Client: Which surface of the target, the probable polyketide biosynthesis zinc-dependent hydrolase BaeB, does this minibinder cover?

The target sequence is MQGFHIPAAPPLYTNTFLLISDAGHAVVIDPAAEVDSYDEILKQHNATLTTILCTHGHYDHVGSAAALKAEWNATLYCEKADLAGDRMYPLSAADCGYTEGEQIAVDELRFTVWHTPGHTPGSVVLLCGEHLFCGDTLFAGSIGRTDLEGGSSAQMADSLRKLAQLPIPRETQVLPGHGEFSTFGAELDNNYYIRSALRGGNDIF

The starting binder is MSKYPEGSVVINAEEDDDYVTVYYKDEDGDEHSLTVDKSDPNVTIENGYIYVLDDDGDEYVFQYIREI

Predicted starting complex, target first:
Amino acid sequence: MQGFHIPAAPPLYTNTFLLISDAGHAVVIDPAAEVDSYDEILKQHNATLTTILCTHGHYDHVGSAAALKAEWNATLYCEKADLAGDRMYPLSAADCGYTEGEQIAVDELRFTVWHTPGHTPGSVVLLCGEHLFCGDTLFAGSIGRTDLEGGSSAQMADSLRKLAQLPIPRETQVLPGHGEFSTFGAELDNNYYIRSALRGGNDIF
Amino acid sequence: MSKYPEGSVVINAEEDDDYVTVYYKDEDGDEHSLTVDKSDPNVTIENGYIYVLDDDGDEYVFQYIREI
């Protein structure tokens, strides 16, 4: 398998990802870059986009989802709680939501899904191999804001406690929706918000 | 203000200690490479993008698409 980091345009520079199986079946995560960025890589690898995984439904993560779904006849995943069809949550529908702990398989690519509400009510994290795609739940040294529509600091605190106890190896790369990459072990050891959540309470802010 | 060159699509990039090489396809479908010196004052690399100022002061912007 091959994986690519594809940054979306300024000013938010959303981190987006394209994974391609050995058989040439591809998955895009948070398709916020321009369609042509994904199409060119797919063509270079003789690959077909089959699956679109949104970590959450905010506008800066889903901008090309509908177009890619239509072009490739791909299956679009986004949790129903994030499908408002408005300015902040522009998707009004998806083919699938997520089931806690499920594995979504595209050949050898296996995505384990956990719900992590807080930044949005429909936020999830996706573990595939040595990569944790955590959207705007966890950043390098920080977390997603919880004060936007549907956000909850209490849910985020619960989600961080849950995340810290999940069977995620410490060497796993943390691939957030924004900012730099890190490792899960470094976040467990040093992320103020995780450590605050583990000490208890919902006042981690 | 910052945009891809018209008709160009980035294919991939390679990086070493001193340089980044971007591979892109132009509007005619021809493939090109551009190697930039990370210390060049006309080059800025930030937030997954490479910004290059040309002689006319126009800014070319390339996605820094890389393998993970």
């Amino acid at each position: 398998m091959q994986g690519f980091h594809i940054p979306a345009a300024p000013p938010l520079y959303t981190n987006t990802f394209l994974l391609i199986s050995d058989a040439g079946h591809a998955v895009v995560i948070d398709p916020a870059a321009e369609v042509d960025s994904y199409d060119e890589i797919l063509k270079q690898h003789n690959a077909t986009l089959t699956t679109i995984l949104c970590t959450h439904g905010h506008y800066d993560h889903v901008g090309s989802a509908a177009a890619l779904k239509a072009e490739w006849n791909a299956t679009l995943y986004c949790e129903k709680a994030d499908l408002a069809g408005d300015r902040m949550y522009p998707l009004s529908a998806a083919d699938c939501g997520y089931t806690e702990g499920e594995q979504i398989a595209v050949d050898e690519l296996r995505f384990t899904v956990w719900h992590t509400p807080g930044h949005t009510p429909g936020s999830v994290v996706l573990l595939c191999g040595e990569h944790l795609f955590c959207g705007d739940t966890l950043f390098a040294g920080s977390i997603g804001r919880t004060d936007l529509e549907g956000g909850s600091s209490a849910q985020m605190a619960d989600s961080l406690r849950k995340l810290a106890q999940l069977p995620i190896p410490r060497e796993t790369q943390v691939l957030p929706g924004h900012g730099e990459f890190s490792t899960f072990g470094a976040e467990l050891d040093n992320n103020y918000y995780i450590r605050s959540a583990l000490r208890g309470g919902n006042d981690i802010f | 203000m910052s945009k891809y060159p018209e008709g160009s699509v980035v294919i991939n990039a390679e990086e070493d200690d001193d340089y980044v090489t971007v591979y892109y396809k132009d509007e005619d479908g021809d493939e090109h490479s551009l190697t930039v010196d990370k210390s060049d004052p006309n080059v800025t690399i930030e937030n997954g993008y490479i910004y290059v100022l040309d002689d006319d002061g126009d800014e070319y912007v390339f996605q820094y698409i890389r393998e993970i």

Consultant: It covers the target's N-terminal strand, the following loop, a neighboring helix and a hydrophobic patch nearby. All structures and effects on binding here are computed predictions, not measurements. Every edit is to the binder and is judged against the reference, the best design so far.

Client: The first trial is Val9Lys, Glu67Tyr and Ile68Asn. What do the original residues touch?

Consultant: Val9 rests on target Asp36 and Glu40, Glu67 hydrogen-bonds to target Gln2, and Ile68 lies in the patch around target Phe17, His131 and Phe133. The combination is predicted to be very harmful, leaving no reliable bound structure. Polar asparagine probably suits that patch poorly, though any of the edits could contribute.

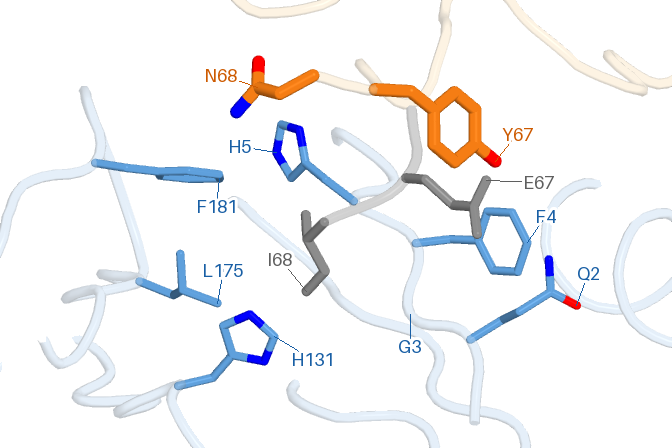
Ile68Asn and Glu67Tyr, overlaid on the earlier pose near target Gln2, Phe4 and His131, with old side chains gray, new ones orange and target residues blue. Throughout, dashed lines are the polar contacts of just the one model drawn; the description keeps to bonds found in a majority of the models.

Client: What about Lys25Ile with Tyr64Lys?

Consultant: Lys25 forms a salt bridge with target Glu40, while Tyr64 only grazes target His5 and Pro7. This pair is predicted to be helpful and becomes the reference. Ile25 still touches Glu40, and binder Ile11 gains contact with target Glu40 and Ile41, so closer packing on the helix may outweigh the lost bridge.

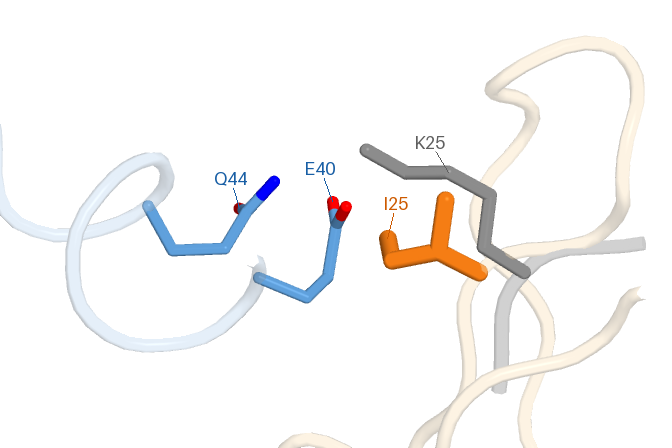
Lys25Ile beside target Glu40 and Gln44.

Client: And Ala13Ser with Leu34Lys?

Consultant: Neither strand residue touches the target consistently. The trial is predicted to be very helpful, and both edits are kept. The new side chains make no steady contact either. Binder Met1 now reaches target Pro10, but the contacts hardly explain such a gain.

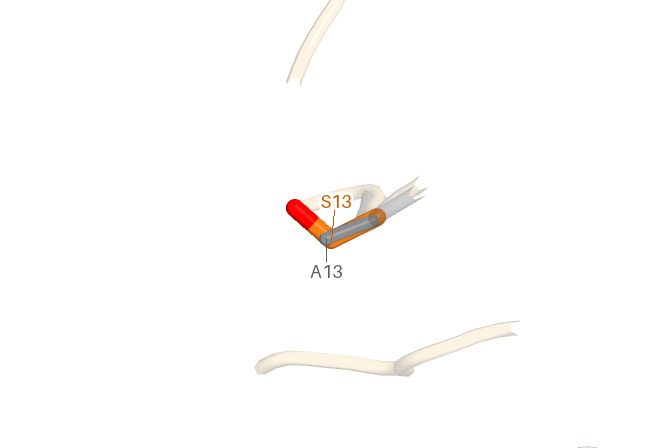
Ala13Ser, with no target residue close enough to draw.

Client: How do Asn12Leu, Tyr49Met and Ile65Glu fare?

Consultant: Asn12 brushes target Phe4. Tyr49 lies along the target loop from Pro7 to Tyr13, hydrogen-bonding to its backbone, and Ile65 sits against target Phe4, Ile6 and Ile41. Together the edits are predicted to be very harmful, and no dependable pose emerges. Losing the ring or placing a charge among hydrophobic residues could each be responsible.

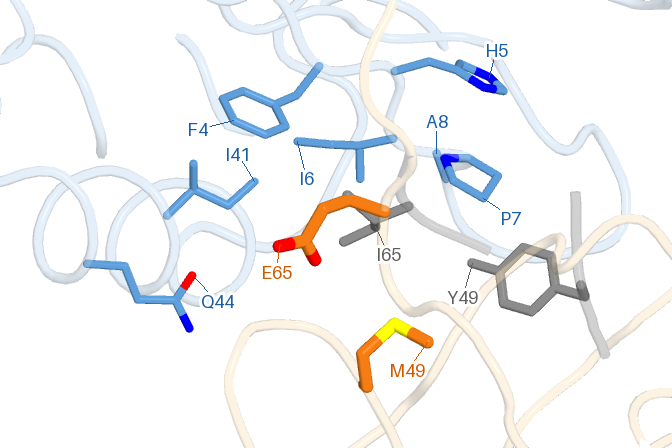
Ile65Glu and Tyr49Met near target Phe4, Ile6, Pro7 and Ile41.

Client: What happens with Asn47Asp and Glu67Ala?

Consultant: Asn47 leans on target Tyr13, and Glu67 bonds to target Gln2 while resting on Phe4. This trial is predicted to be harmful. Asp47 keeps its contact, but alanine cannot make the hydrogen bond and scarcely reaches Phe4, which may explain the loss.

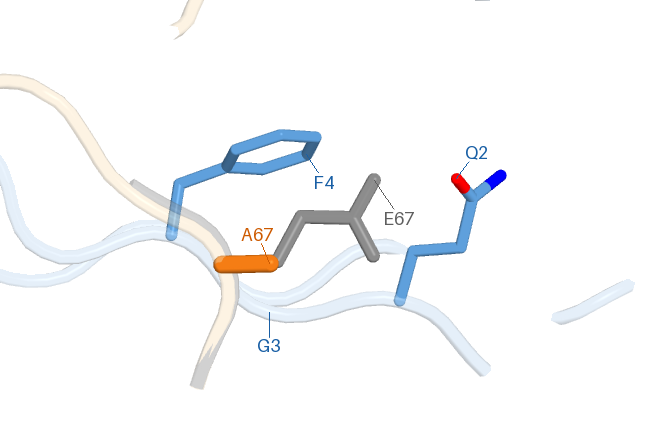
Glu67Ala beside target Gln2, Gly3 and Phe4.

Client: Take Tyr49Phe, Ile65Val and Ile68Leu.

Consultant: Tyr49 bonds to the backbone of target Pro7 and Ala8, Ile65 touches target Phe4, Ile6 and Ile41, and Ile68 occupies the hydrophobic patch. The set is predicted to be helpful and becomes the reference. Phe49 gives up the hydrogen bonds but covers the loop, now packing on Ala9 too. Val65 retains only Ile6, while Leu68 shifts toward target Leu175 and Phe181. Better nonpolar fit is plausible, though no single edit can be credited.

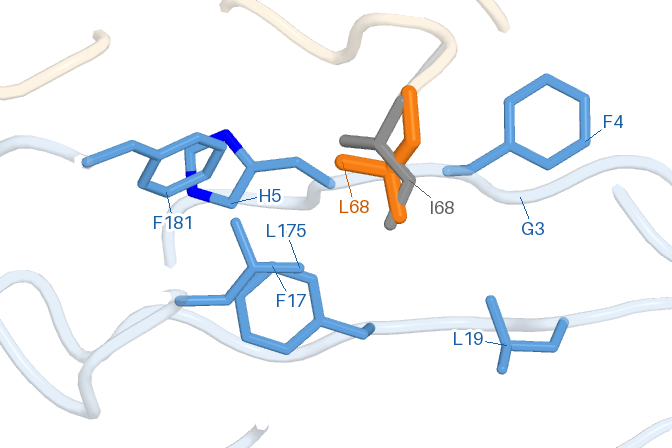
Ile68Leu among target Phe4, Phe17, Leu175 and Phe181.

Client: What of Phe49Gln with Lys64Ile?

Consultant: Phe49 spans the target loop, whereas Lys64 only skims target His5 and Pro7. The pair is predicted to be harmful. Gln49 holds only target Tyr13, and binder Gln63 loses its bond to target Ser37. The proline-rich loop seems to prefer a broad aromatic face.

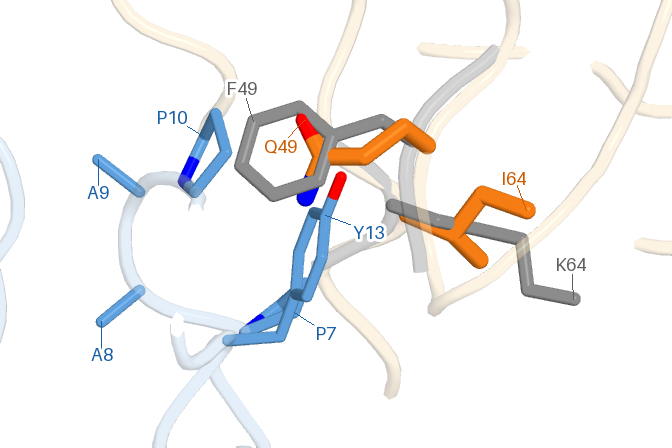
Phe49Gln and Lys64Ile, with target Pro7, Ala8, Pro10 and Tyr13.

Client: And Glu67Lys with Leu68Ala?

Consultant: Glu67 bonds to target Gln2, and Leu68 fills the patch beside target Phe17. These edits are predicted to be very harmful, with no trustworthy complex. Alanine is probably too small for the patch, and the charge reversal may add to the damage.

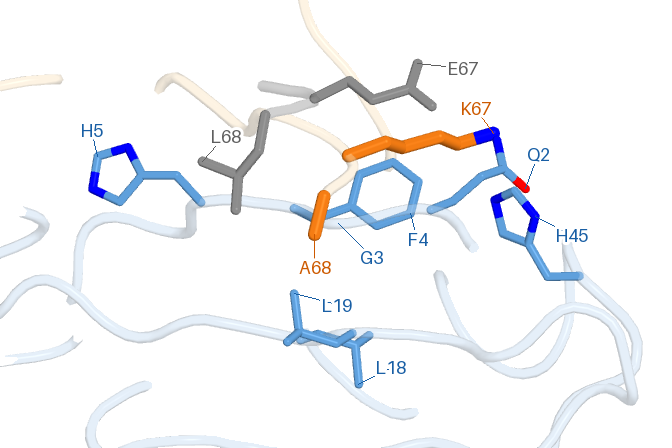
Leu68Ala and Glu67Lys, overlaid on the earlier pose near target Gln2, Gly3 and Phe4.

Client: How about Glu31Ile, Arg66Gln and Leu68Ile?

Consultant: Glu31 hydrogen-bonds to target Gln44, Arg66 pairs backbone to backbone with target His5, and Leu68 does likewise with target Gly3 while filling the patch. The trial is predicted to be harmless, about level with the reference, which stays. The Gln44 bond disappears, but both backbone bonds survive and Ile68 packs on target His131 and Phe133, apparently an adequate substitute.

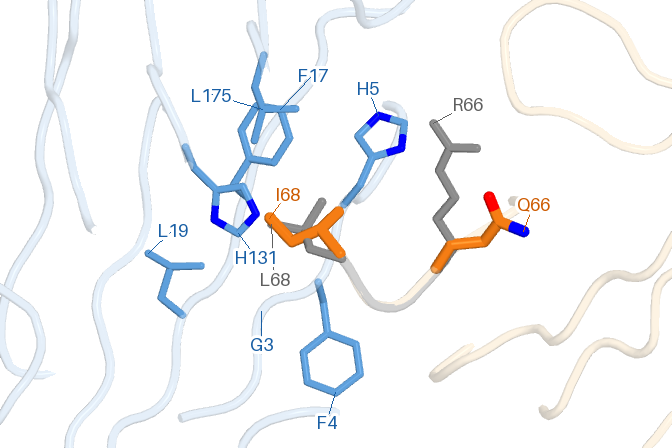
Leu68Ile and Arg66Gln near target Gly3, His5 and His131.

Client: What do Asn47Ser and Gln63Lys do?

Consultant: Asn47 touches target Tyr13, and Gln63 hydrogen-bonds to both target Ser37 and the backbone of target Pro7. The result is predicted to be harmful. Ser47 still meets Tyr13. Lys63 keeps Ser37 and adds a salt bridge to target Glu34, but loses the backbone bond, which may matter more.

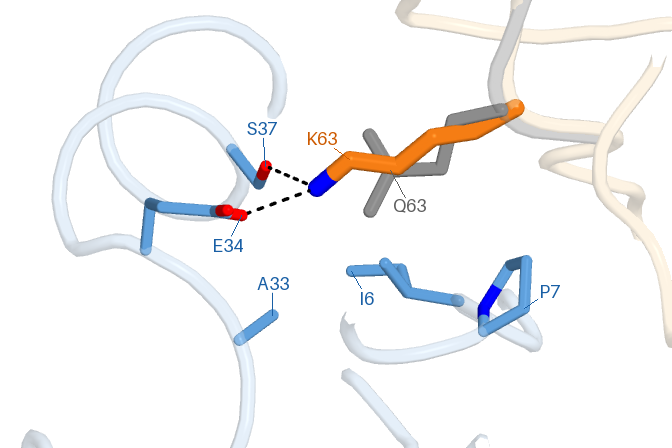
Gln63Lys among target Pro7, Glu34 and Ser37.

Client: And Gly48Asn with Leu68Phe?

Consultant: Gly48 barely reaches target Pro7, and Leu68 sits in the patch. This pair is predicted to be harmless but no improvement, so it is not kept. Asn48 contacts target His5 and Pro7, and Phe68 settles against target Phe17, His131 and Phe133. The patch evidently has room for a ring.

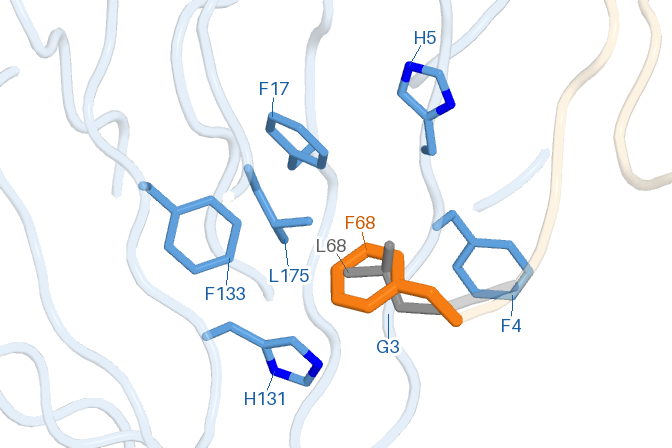
Leu68Phe among target Phe17, His131, Phe133 and Leu175.

Client: What about Ile11Phe, Arg66Thr and Leu68Gly?

Consultant: Ile11 rests on the target helix at Glu40, Ile41 and Gln44, Arg66 pairs with target His5, and Leu68 fills the patch. The combination is predicted to be very harmful, and the binder's placement becomes uncertain. Glycine would leave the patch empty, and phenylalanine might crowd the helix.

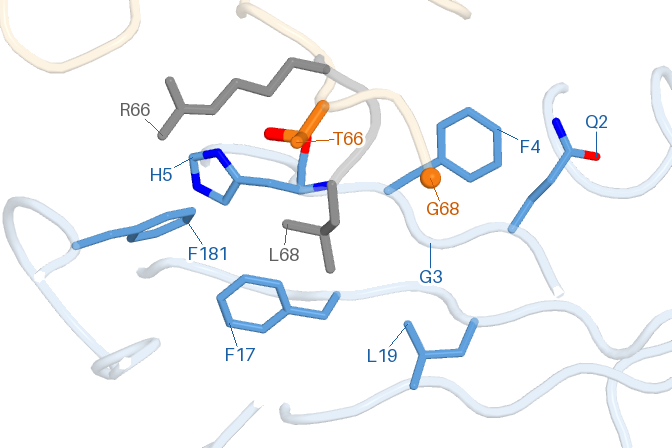
Leu68Gly and Arg66Thr, overlaid on the earlier pose near target His5, Phe17 and Phe181.

Client: Consider Glu31Asn, Arg66Tyr and Glu67Leu.

Consultant: The original residues hydrogen-bond to target Gln44, His5 and Gln2, respectively. Replacing them is predicted to be very harmful. Only the His5 backbone bond remains, and binder Leu68 loses target His131 and Phe181. Since losing the Gln44 bond is tolerated in an earlier trial, a disturbed tail seems the likelier cause.

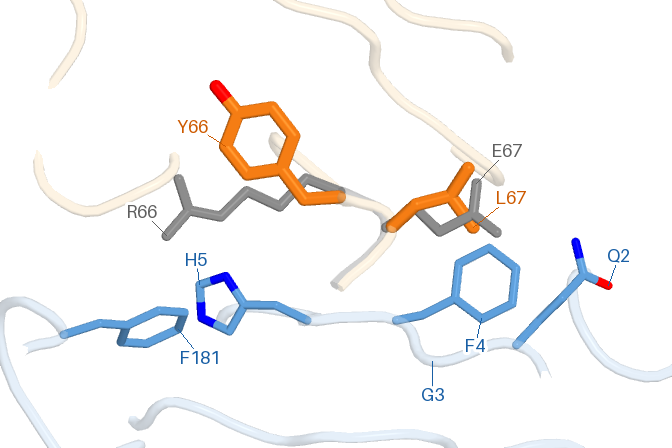
Arg66Tyr and Glu67Leu beside target Gln2, Phe4 and His5.

Client: And Ile25Tyr, Lys64Trp and Arg66Ser?

Consultant: Ile25 now only grazes target Glu40 and Gln44, Lys64 skims target His5 and Pro7, and Arg66 pairs with His5. This trial is predicted to be very harmful. The backbone bond persists and Tyr25 presses on Gln44, but binder Ile11 loses its helix contacts, perhaps displaced by the bulky tyrosine.

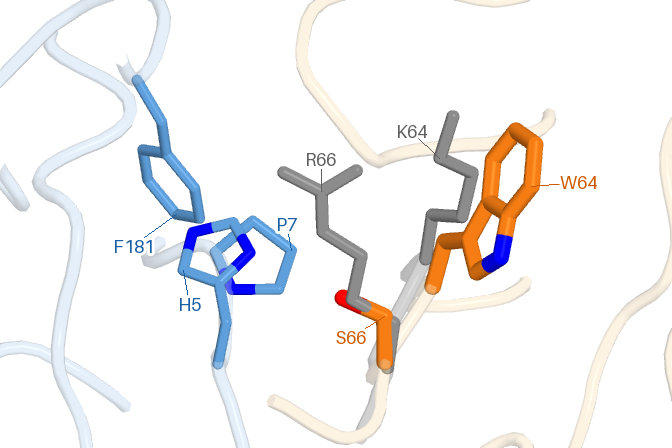
Arg66Ser and Lys64Trp near target His5 and Pro7.

Client: How does Ile11Glu with Glu67Ser turn out?

Consultant: Ile11 lies against the target helix, and Glu67 bonds to target Gln2. The pair is predicted to be very harmful. Glu11 leaves the helix, possibly repelled by target Glu40, and binder Val9 loses target Asp36. Ser67 also misses Gln2, so both sites may contribute.

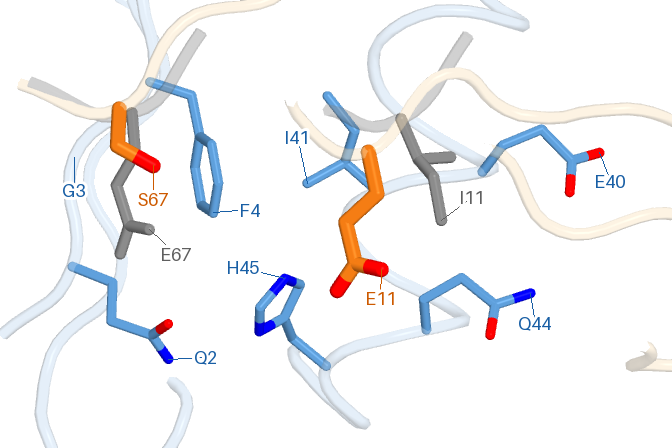
Ile11Glu and Glu67Ser, with target Gln2, Phe4, Glu40 and Ile41.

Client: What about Ile25Leu and Gln63Met?

Consultant: Ile25 brushes the target helix, while Gln63 links target Pro7 and Ser37. These edits are predicted to be very harmful. Leu25 remains peripheral. Met63 touches both partners but hydrogen-bonds to neither, suggesting that similar size cannot replace the amide.

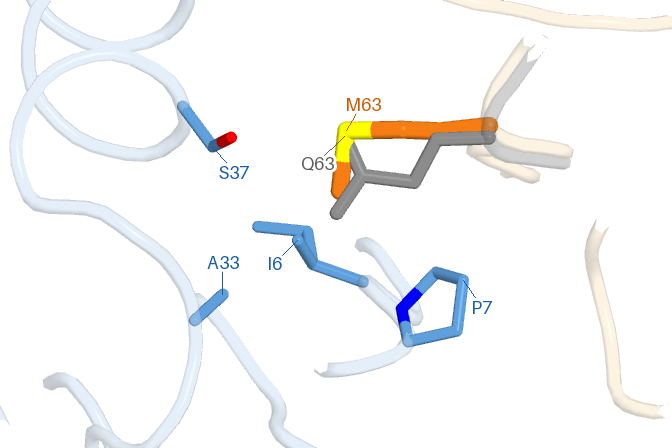
Gln63Met between target Pro7 and Ser37.

Client: And Tyr51Ala, Val65Ile and Leu68Glu?

Consultant: Tyr51 just reaches target Tyr13, Val65 rests on target Ile6, and Leu68 occupies the patch. The set is predicted to be very harmful, yielding no credible pose. Ile65 appears in earlier references, so a charge in the hydrophobic patch is more suspect, although removing Tyr51 could also matter.

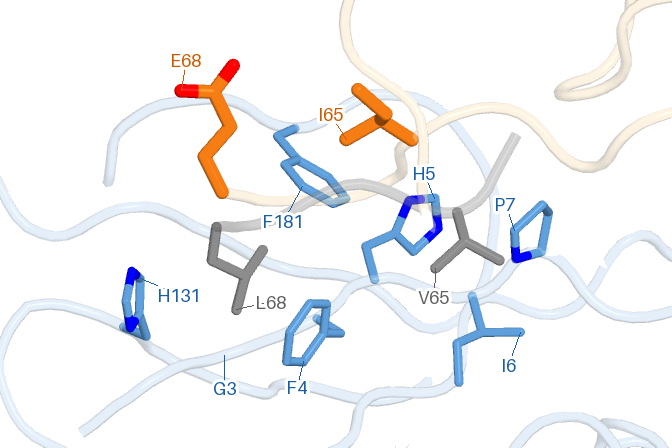
Leu68Glu and Val65Ile, overlaid on the earlier pose near target Ile6, His131 and Phe181.

Client: What happens with Gln63Leu and Arg66Asn?

Consultant: Gln63 bonds to target Pro7 and Ser37, and Arg66 to target His5. This pair is predicted to be very harmful. Asn66 preserves the backbone pairing, but Leu63 merely rests on Pro7. As with methionine, the missing hydrogen bonds are the likely reason.

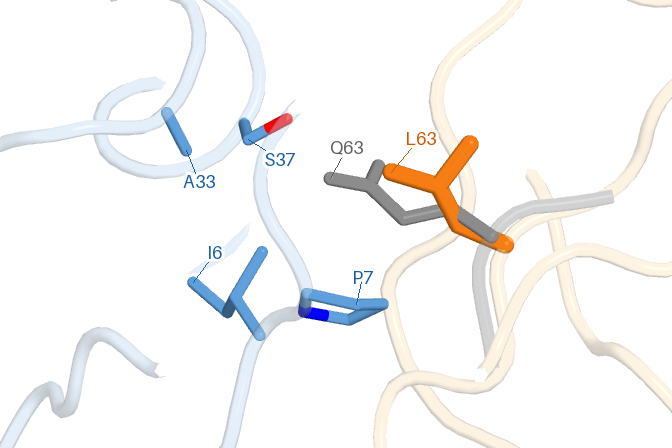
Gln63Leu beside target Pro7 and Ser37.

Client: Which design comes out best overall?

Consultant: The one carrying Lys25Ile, Tyr64Lys, Ala13Ser, Leu34Lys, Tyr49Phe, Ile65Val and Ile68Leu. It is predicted to be far better than the start, with a confidently modelled interface.

Its sequence is MSKYPEGSVVINSEEDDDYVTVYYIDEDGDEHSKTVDKSDPNVTIENGFIYVLDDDGDEYVFQKVREL

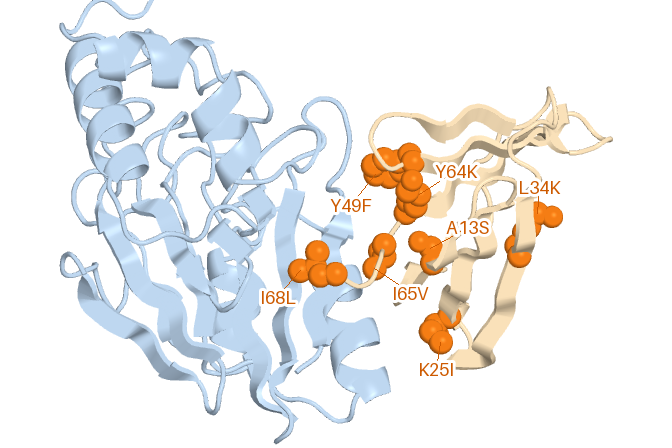
The final complex, with the target pale blue, the binder pale orange and side chains that differ from the start as orange spheres.

Client: So what does this target want from a binder?

Consultant: The predictions favor a binder tail that pairs with the backbone of target Gly3 and His5 and ends in a large hydrophobic residue at position 68: leucine, isoleucine or phenylalanine. They favor binder Glu67 for target Gln2, Gln63 for target Pro7 and Ser37, an aromatic ring at position 49 over the loop, and branched nonpolar residues at positions 9, 11 and 65 against the helix and target Ile6.

They argue against small or polar residues at binder position 68, acids at 11 or 65, nonpolar replacements at 63, and possibly a bulky ring at 11 or 25. Because every trial combines edits, each preference remains an inference.